# A nanobody meets the helices and strand of an A/B barrel

Let's begin with a leucine. It sits on a helix of our target, a stress-response A/B barrel domain-containing protein from leotiomyceta, with lysines beside it and a strand running nearby.

Here is the target: MGGKILRVTMFKIPGKENQLKLAENYKKLSTEALKDGKPYILSLQAGPTIEDSRSNGFTFVAKTEFASLEDMKYYDDEDQVHLSLKKTALQMNIQEIVILYAEPLVTL

And here is our starting nanobody: QLQLVESGGGLVQAGGSMRLSCAASGTDVVLLMGWHRQAPGKQRELVAKILFKRTTYDDSVKGRFTISRDNTKNTVYLQMNSLKVEDTAVYYCAASRSPSDDNLYWGQGTQVTVSS

Predicted structure:
């Protein structure tokens, strides 16, 4: 039985306009995403990266947290607000995406 | 339900070309799209996949096959050039709503037969 899931999604998005448009879509997600009529995303932070050569060309990052792996899979496959974000993202000239997720072993 | 409809297969002579198409149904959103193939007596294997602008090819098809997609039509294509008899297989369209290929939806497949 898994616990809380930390998820980090990184995007290579040329152009500031599309990065800000993606941020707007994450803002909508943060207020509208529901599972069984209730909010289920425990936290959401997203925005353009600060320039750093170690970022390997990634220009936008989103961090989301879920209470369970089941909730994260619903986010991936079923959440209609997230699917709408994905539809918009397909038009943003995104070059690459990386997703990492884990059960945190260390929390303050 | 996400449904995938392949088209474009058939019989072609070695050295020839063929283009496969696969459309995802309706208003479904798919991020990862790709093609796999299964030759007689072999396991299904990746041929090519595309995620946003990033493409990945099996070494056996590099330089001969090109994957592309039309995001407005939710359609992926496989342009197959310089076909060889060993390319004979059933070709399956695959897709996922996420960037992961751990939970793929599959089409019913289309036969490609390359004769010498």
């Amino acid at each position: 039985m898994g616990g809380k899931i930390l998820r980090v999604t990184m995007f290579k998005i040329p152009g500031k306009e599309n990065q800000l448009k993606l941020a707007e879509n994450y803002k909508k997600l943060s207020t509208e995403a529901l599972k069984d009529g209730k909010p289920y995303i425990l936290s959401l932070q997203a925005g353009p990266t600060i320039e750093d050569s170690r970022s390997n060309g990634f220009t936008f990052v989103a961090k989301t947290e879920f209470a369970s792996l089941e909730d994260m899979k619903y986010y991936d496959d079923e959440d209609q607000v997230h699917l709408s974000l994905k539809k918009t993202a397909l038009q943003m000239n995104i070059q690459e995406i990386v997703i990492l997720y884990a059960e945190p072993l260390v929390t303050l | 339900q996400l449904q995938l409809v392949e088209s474009g297969g058939g019989l072609v002579q070695a050295g020839g070309s063929m283009r496969l198409s696969c459309a995802a149904s309706g208003t479904d959103v798919v991020l990862l799209m790709g093609w796999h193939r299964q030759a007689p007596g072999k396991q299904r294997e990746l041929v090519a996949k595309i995620l946003f602008k990033r493409t990945t090819y099996d070494d056996s098809v590099k330089g001969r096959f090109t994957i592309s997609r039309d995001n407005t039509k939710n359609t992926v294509y496989l342009q197959m050039n310089s076909l060889k008899v060993e390319d004979t297989a059933v070709y399956y369209c695959a897709a996922s709503r996420s960037p992961s290929d751990d939970n793929l939806y599959w089409g019913q497949g289309t036969q490609v037969t390359v004769s010498s």

Every structure and effect on binding we discuss is computed, not measured. Numbering runs sequentially along each chain, without an antibody scheme.

That leucine is the target's Leu90. Each round mutates the best binder so far, the incumbent, and mutations carry forward only when the variant replaces it.

## Round 1: F52S

The binder's Phe52, in CDR2, rests against target Ala89, Leu90, Ile94 and Ile97. The predicted consequence of F52S is greatly weakened binding. No reliable pose emerges, probably because a small, polar serine cannot cover this hydrophobic patch.

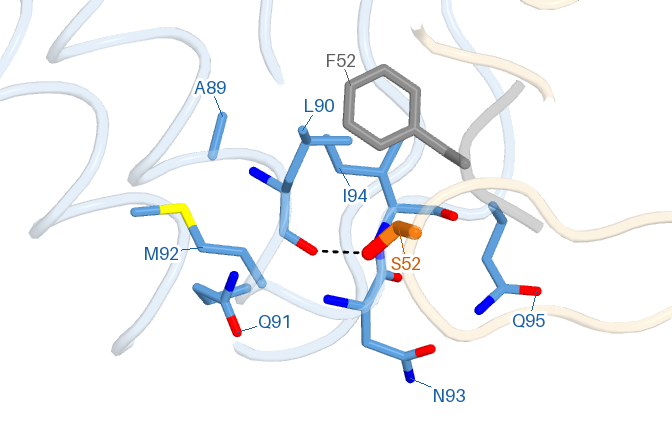
F52S, with the old side chain gray, the new one orange, and target residues including Ala89, Leu90 and Ile94 blue. Throughout, dashed lines are the polar contacts of just the one model drawn; only those that persist from model to model count as bonds in the text.

## Round 2: L51N+P99A

Binder Leu51, in CDR2, touches target Ile97, while Pro99, in CDR3, touches target Ile97 and Ile99. Introducing L51N+P99A sharply lowers predicted affinity. The variant has no convincing placement. Reduced hydrophobic contact may be why, but this round cannot separate the mutations.

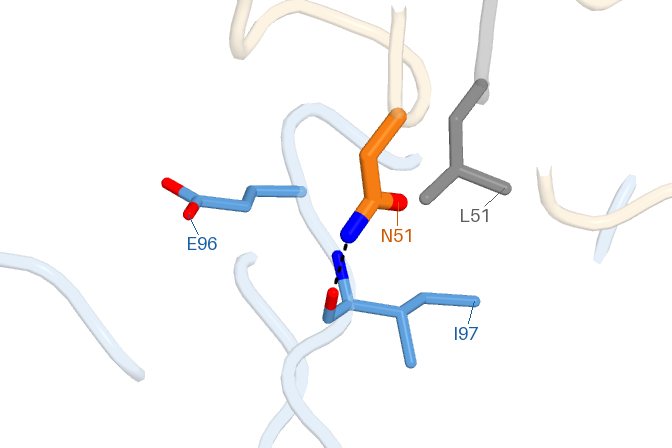
L51N beside target Glu96 and Ile97.

## Round 3: P99L

Now binder Pro99 alone changes, over target Ile97 and Ile99. As a result of P99L, computed affinity falls steeply. Leucine reaches the same isoleucines, but binder Arg97 loses its hydrogen bond to the backbone of target Asp77. Perhaps the extra bulk displaces CDR3.

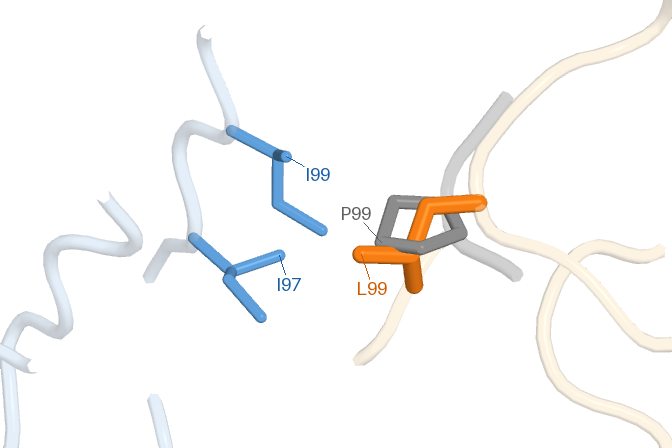
P99L beside target Ile97 and Ile99.

## Round 4: V30W+F52L

Binder Val30, in CDR1, only grazes target Leu90, while binder Phe52 covers the hydrophobic patch. If the binder takes on V30W+F52L, its engagement will likely be severely impaired. Its position becomes uncertain. Leucine may be a poor substitute for the ring, or tryptophan may crowd CDR1.

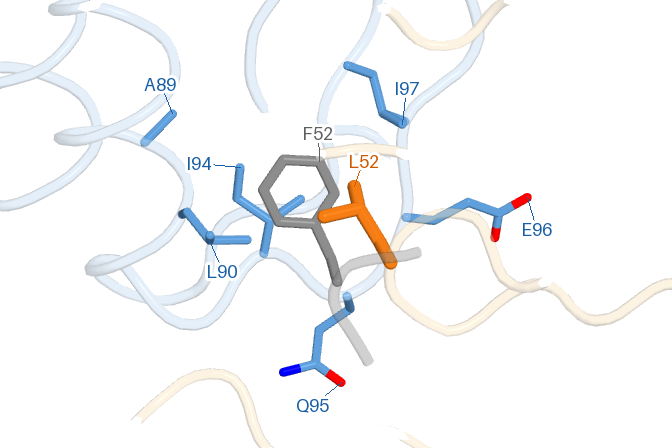
F52L among target Ala89, Leu90, Ile94 and Ile97.

## Round 5: V29K+F52M

Binder Val29, in CDR1, lies against target Lys86 and Lys87, and changes along with the patch-covering Phe52. By the model's reckoning, V29K+F52M binds far more weakly than the incumbent. No dependable complex appears. Repulsion between lysines and loss of the flat aromatic ring are both plausible causes.

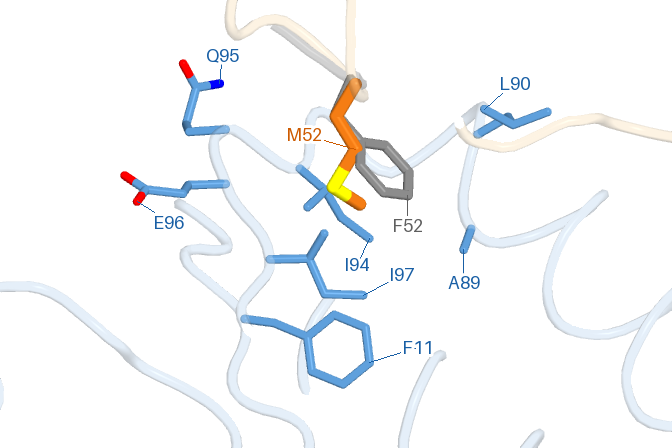
F52M, laid onto the incumbent's pose, near target Ala89, Leu90, Ile94 and Ile97.

## Round 6: L31Y

Binder Leu31, in CDR1, contacts target Lys86 and Leu90. The modelled consequence of L31Y is much weaker binding. Tyrosine keeps Leu90 but trades Lys86 for target Ile97. In CDR2, Phe52 gains target Glu96, yet Leu51, Phe52 and Lys53 lose target Ile97, Ala89 and Gln95, respectively. The larger ring seems to push its neighbours aside.

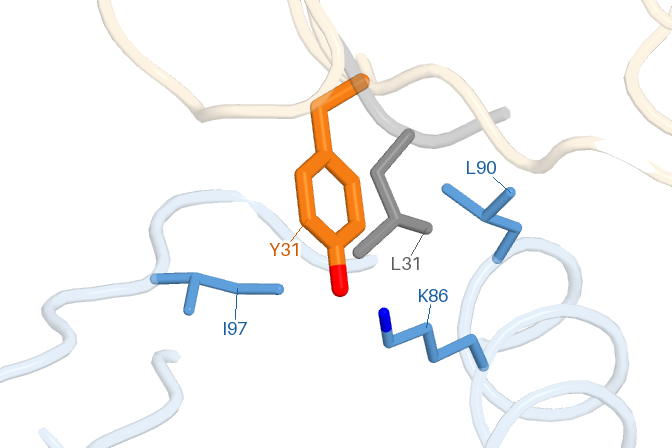
L31Y with target Lys86, Leu90 and Ile97.

## Round 7: V29Y+R97H

Binder Arg97, in CDR3, touches target Asp77 and Leu83, hydrogen-bonds to Asp77's backbone, and bonds to target Lys86 through its own backbone. Binder Val29 meets target Lys86 and Lys87. Introducing V29Y+R97H greatly lowers expected affinity. There is no trustworthy pose to inspect; histidine may lack arginine's reach and charge, or tyrosine may be too bulky.

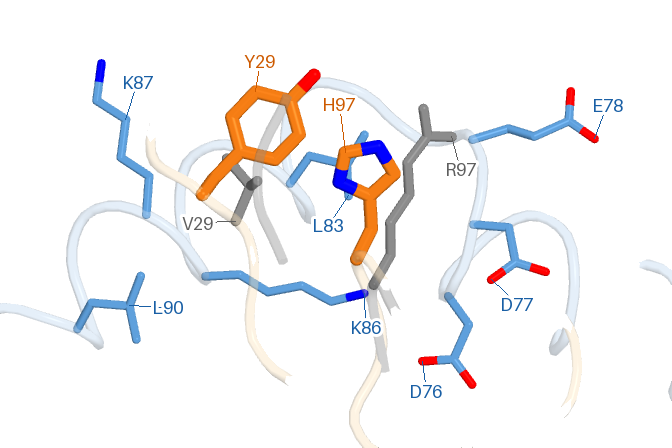
V29Y+R97H near target Asp77, Leu83, Lys86 and Lys87.

## Round 8: R54P

Binder Arg54, in CDR2, forms a salt bridge with target Glu96. As a result of R54P, predicted affinity drops sharply. The binder finds no clear docking position. Proline removes both the positive charge and a backbone hydrogen-bond donor, and either could matter.

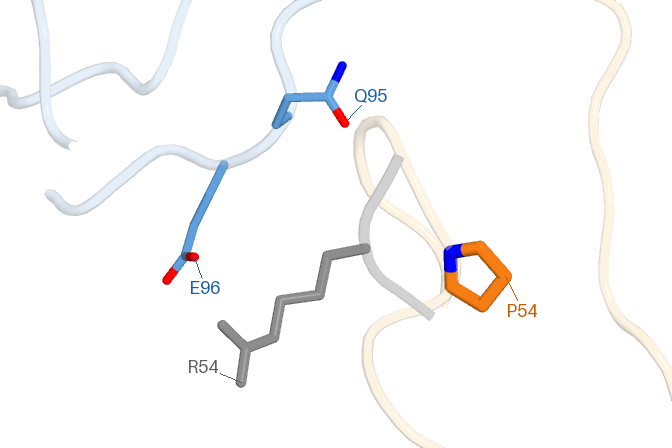
R54P, superimposed on the incumbent's pose, beside target Gln95 and Glu96.

## Round 9: L31V+R97N

Binder Leu31 touches target Lys86 and Leu90, and binder Arg97 engages target Asp77, Leu83 and Lys86. With L31V+R97N, engagement is expected to suffer badly. Valine loses Leu90; asparagine keeps the hydrogen bonds but stops packing against Asp77. Shorter side chains may loosen the fit, though we cannot apportion the loss.

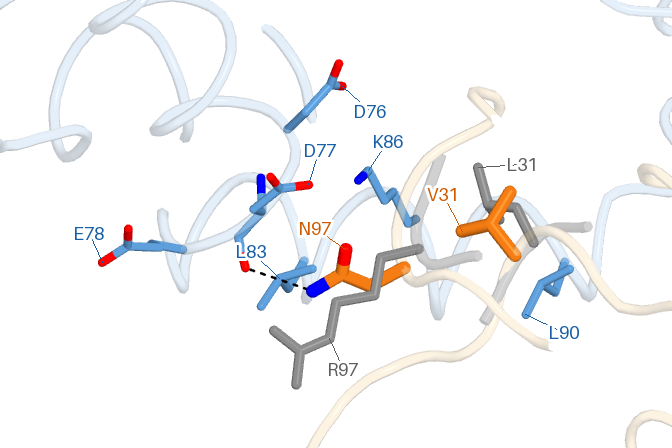
L31V+R97N near target Asp77, Leu83, Lys86 and Leu90.

## Round 10: R54K+S98I

Binder Arg54 pairs with target Glu96, while Ser98, in CDR3, just brushes target Asp76 and Lys86. By the model's reckoning, R54K+S98I is a stronger binder, and it becomes the incumbent.

Lysine keeps the salt bridge, packs against Glu96 and adds a backbone-to-backbone hydrogen bond with target Gln95. Isoleucine settles against target Asp76 and Asp77, and binder Arg97 gains a salt bridge to Asp77. The branched isoleucine may steady CDR3, but either mutation could supply the gain.

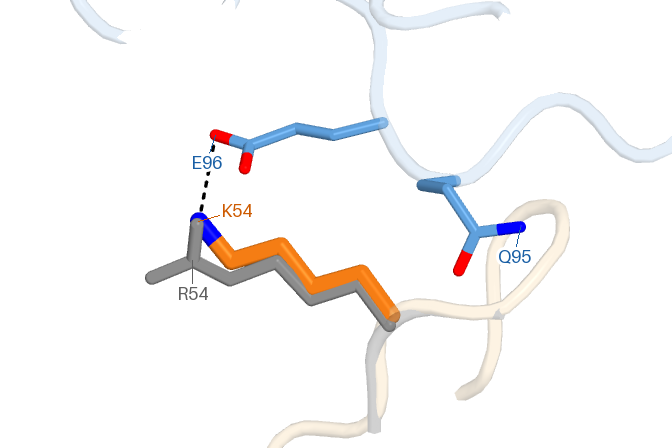
R54K beside target Gln95 and Glu96.

## Round 11: L31Y

In this new incumbent, Leu31 still touches target Lys86 and Leu90. The predicted consequence of L31Y is, again, much weaker binding. Tyrosine swaps Lys86 for target Ile97. Binder Val29 and Phe52 pick up contacts, but Phe52 loses target Ala89, and binder Lys54 loses its Gln95 bond and Glu96 packing. The repeat suggests there is little spare room here.

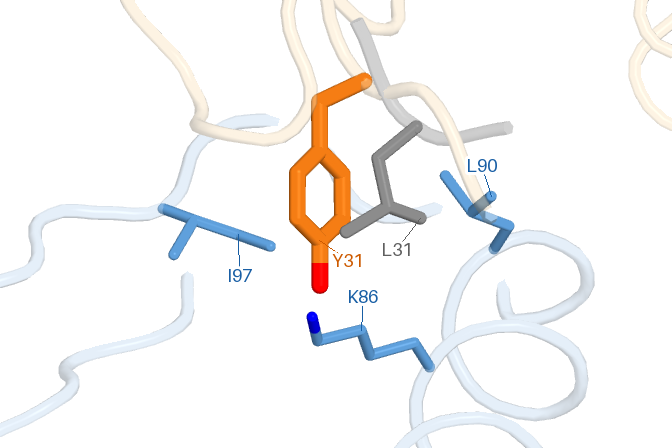
L31Y among target Lys86, Leu90 and Ile97.

## Round 12: L51W+R97H

Binder Leu51 now only skims target Gln95 and Ile97, while binder Arg97 bonds with target Asp77 and Lys86. Introducing L51W+R97H lowers computed affinity drastically. No credible pose results. Tryptophan may crowd the strand, and mostly neutral histidine is unlikely to maintain a salt bridge.

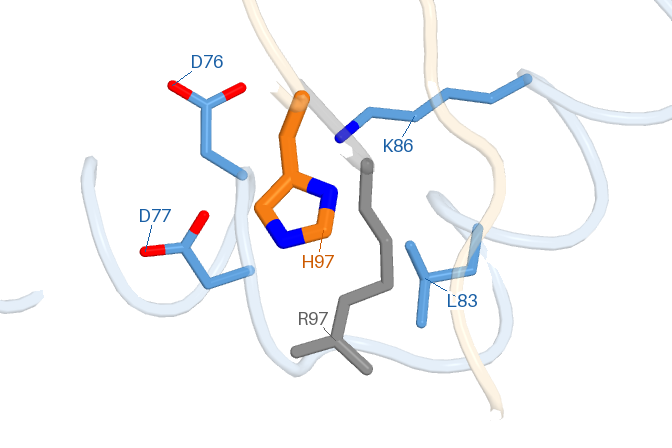
R97H near target Asp76, Asp77, Leu83 and Lys86.

## Round 13: R97Y

Here binder Arg97, the partner of target Asp77, changes alone. As a result of R97Y, predicted affinity decreases, though less severely than in the preceding round. The backbone bond to target Lys86 survives, but the salt bridge and hydrogen bond to Asp77 vanish, as does binder Ile98's contact with it. This suggests that arginine's side chain helps hold CDR3 against the aspartate.

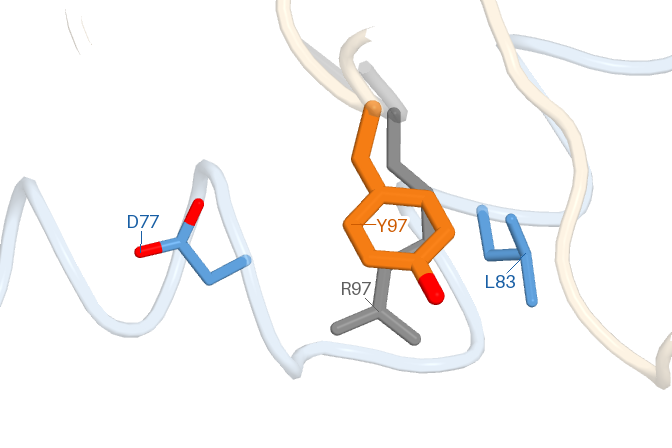
R97Y beside target Asp77 and Leu83.

## Round 14: P99A

Binder Pro99 still leans on target Ile97 and Ile99. If the binder takes on P99A, its engagement will likely be enhanced, so this mutation carries forward.

Alanine hardly reaches those isoleucines, yet binder Lys53 gains a backbone-to-backbone hydrogen bond with target Gln95. A smaller residue may let the binder settle, which fits leucine's poor showing here. It also casts suspicion on L51N in round 2, although the background differs.

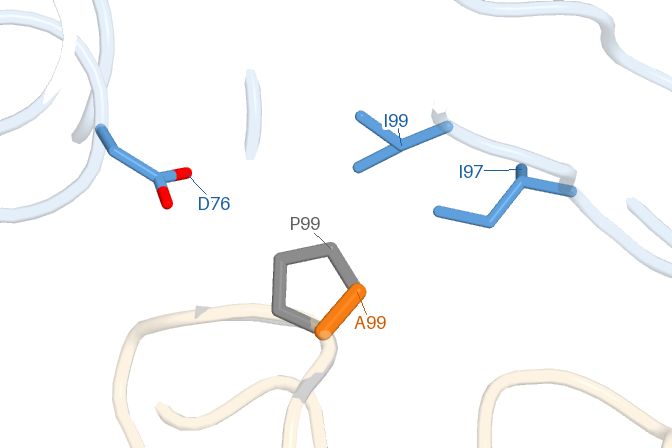
P99A with target Asp76, Ile97 and Ile99.

## Round 15: V30A+K53S

Binder Val30 grazes target Leu90, and binder Lys53 meets target Gln95 through packing and a backbone bond. The model rates V30A+K53S a stronger binder than the incumbent, and both mutations stay.

The new residues keep those contacts. Elsewhere, the backbones of binder Thr27 and framework Asn71 gain hydrogen bonds to target Lys87 and Gln91, respectively, while binder Val29 loses a contact with target Leu83. Trimming may permit a small shift, but the local contacts do not explain the gain.

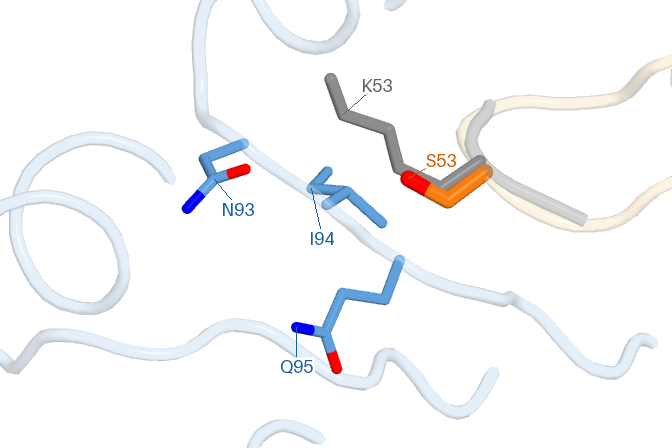
K53S beside target Asn93, Ile94 and Gln95.

## Round 16: V29P+L31K

Binder Val29 and Leu31 together cover target Lys86, Lys87 and Leu90. The computed consequence of V29P+L31K is greatly weakened binding. The pose is unresolved. Proline may distort CDR1, or the new lysine may be repelled by the helix's positive charges.

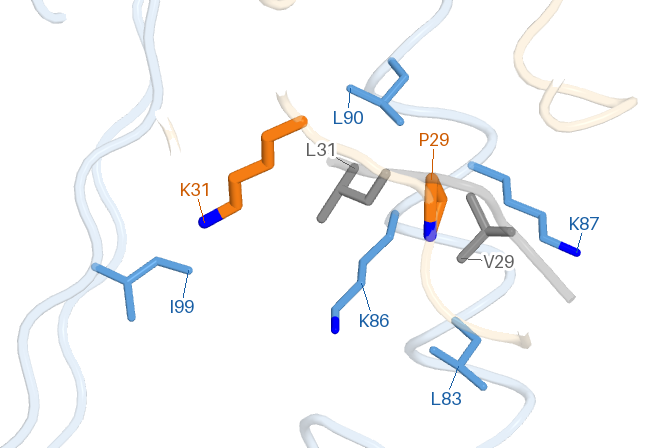
V29P+L31K near target Leu83, Lys86, Lys87 and Leu90.

## Round 17: L51N+S53L

Binder Leu51 contacts target Ile97, and binder Ser53 lies along target Gln95. Introducing L51N+S53L cuts predicted affinity sharply. As with the earlier L51N pair, no reliable placement emerges. Polar asparagine may suit the isoleucine poorly, though added bulk at binder position 53 could also contribute.

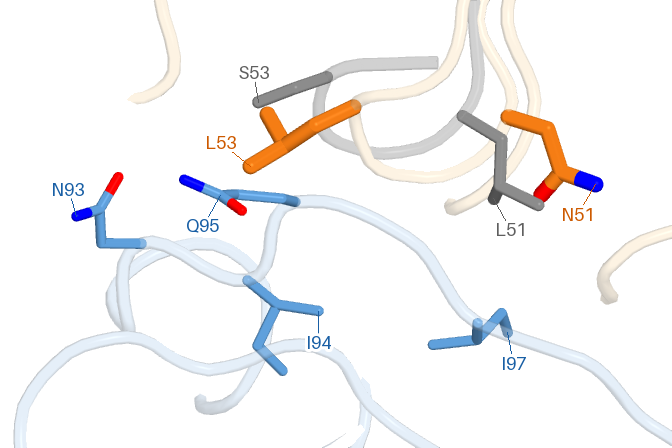
L51N+S53L, laid onto the incumbent's pose, near target Ile94, Gln95 and Ile97.

## Round 18: F52G+K54R

Binder Phe52 occupies the hydrophobic patch, and binder Lys54 pairs with target Glu96. As a result of F52G+K54R, modelled affinity plunges. We get no well-defined complex. Since the starting design accommodates Arg54, losing the ring is the likelier cause.

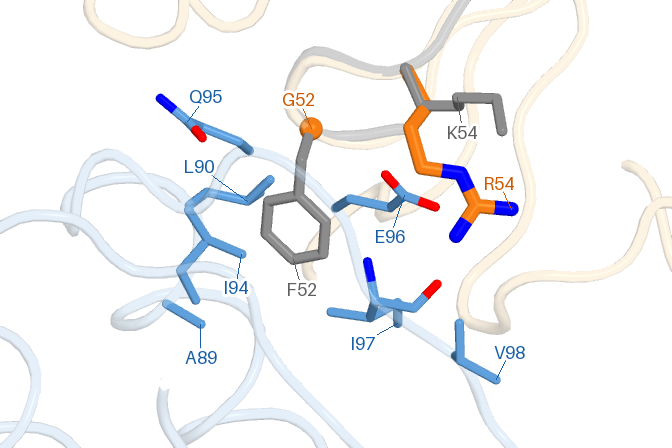
F52G+K54R, superimposed on the incumbent's pose, near target Leu90, Ile94, Glu96 and Ile97.

## Round 19: R97E+I98L

Binder Arg97 forms its salt bridge with target Asp77, while binder Ile98 touches target Asp76 and Asp77. With R97E+I98L, engagement is expected to be severely impaired. Glutamate puts negative charge beside Asp77, leucine retains only Asp76, and binder Thr27, Ser53 and Asn71 lose backbone hydrogen bonds. Repulsion is a natural explanation, though it is not isolated here.

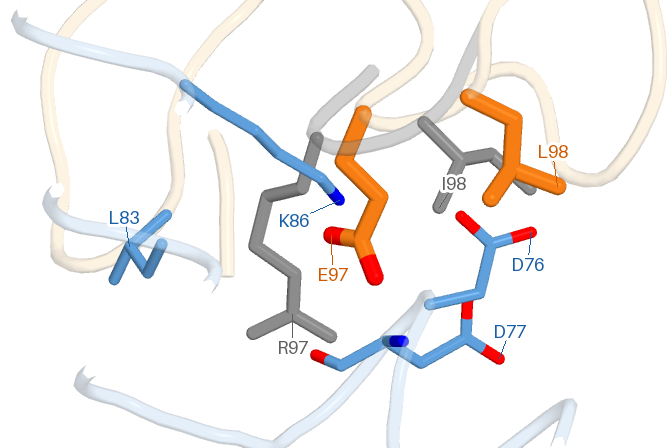
R97E+I98L near target Asp76, Asp77, Leu83 and Lys86.

## V30A+K53S+R54K+S98I+P99A

The best design combines rounds 10, 14 and 15. Its interface is modelled with confidence, and it is predicted to bind far better than the start.

Here is its sequence: QLQLVESGGGLVQAGGSMRLSCAASGTDVALLMGWHRQAPGKQRELVAKILFSKTTYDDSVKGRFTISRDNTKNTVYLQMNSLKVEDTAVYYCAASRIASDDNLYWGQGTQVTVSS

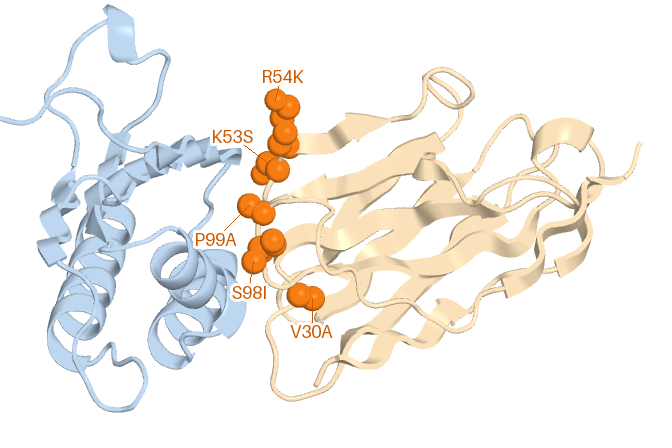
The whole complex, with the target pale blue, the binder pale orange, and side chains that differ from the start as orange spheres.

So what does this target want? The predictions favor a hydrophobic centre, with binder Phe52 on target Ala89, Leu90, Ile94 and Ile97. Around it, they favor medium-sized aliphatic residues: binder Val29 and Leu31 against the helix, and Leu51 against the strand, though the evidence for positions 29 and 51 comes only from paired mutations.

On the flanks they favor positive charge, with binder Lys54 facing target Glu96 and binder Arg97, next to Ile98, facing target Asp77. They also favor a small alanine at binder position 99 and, as a pair, small residues at 30 and 53, changes that come with new backbone hydrogen bonds.

They argue against replacing the binder's Phe52, adding bulk at its positions 31 or 99, putting proline at 54, or giving up the positive charge at 97.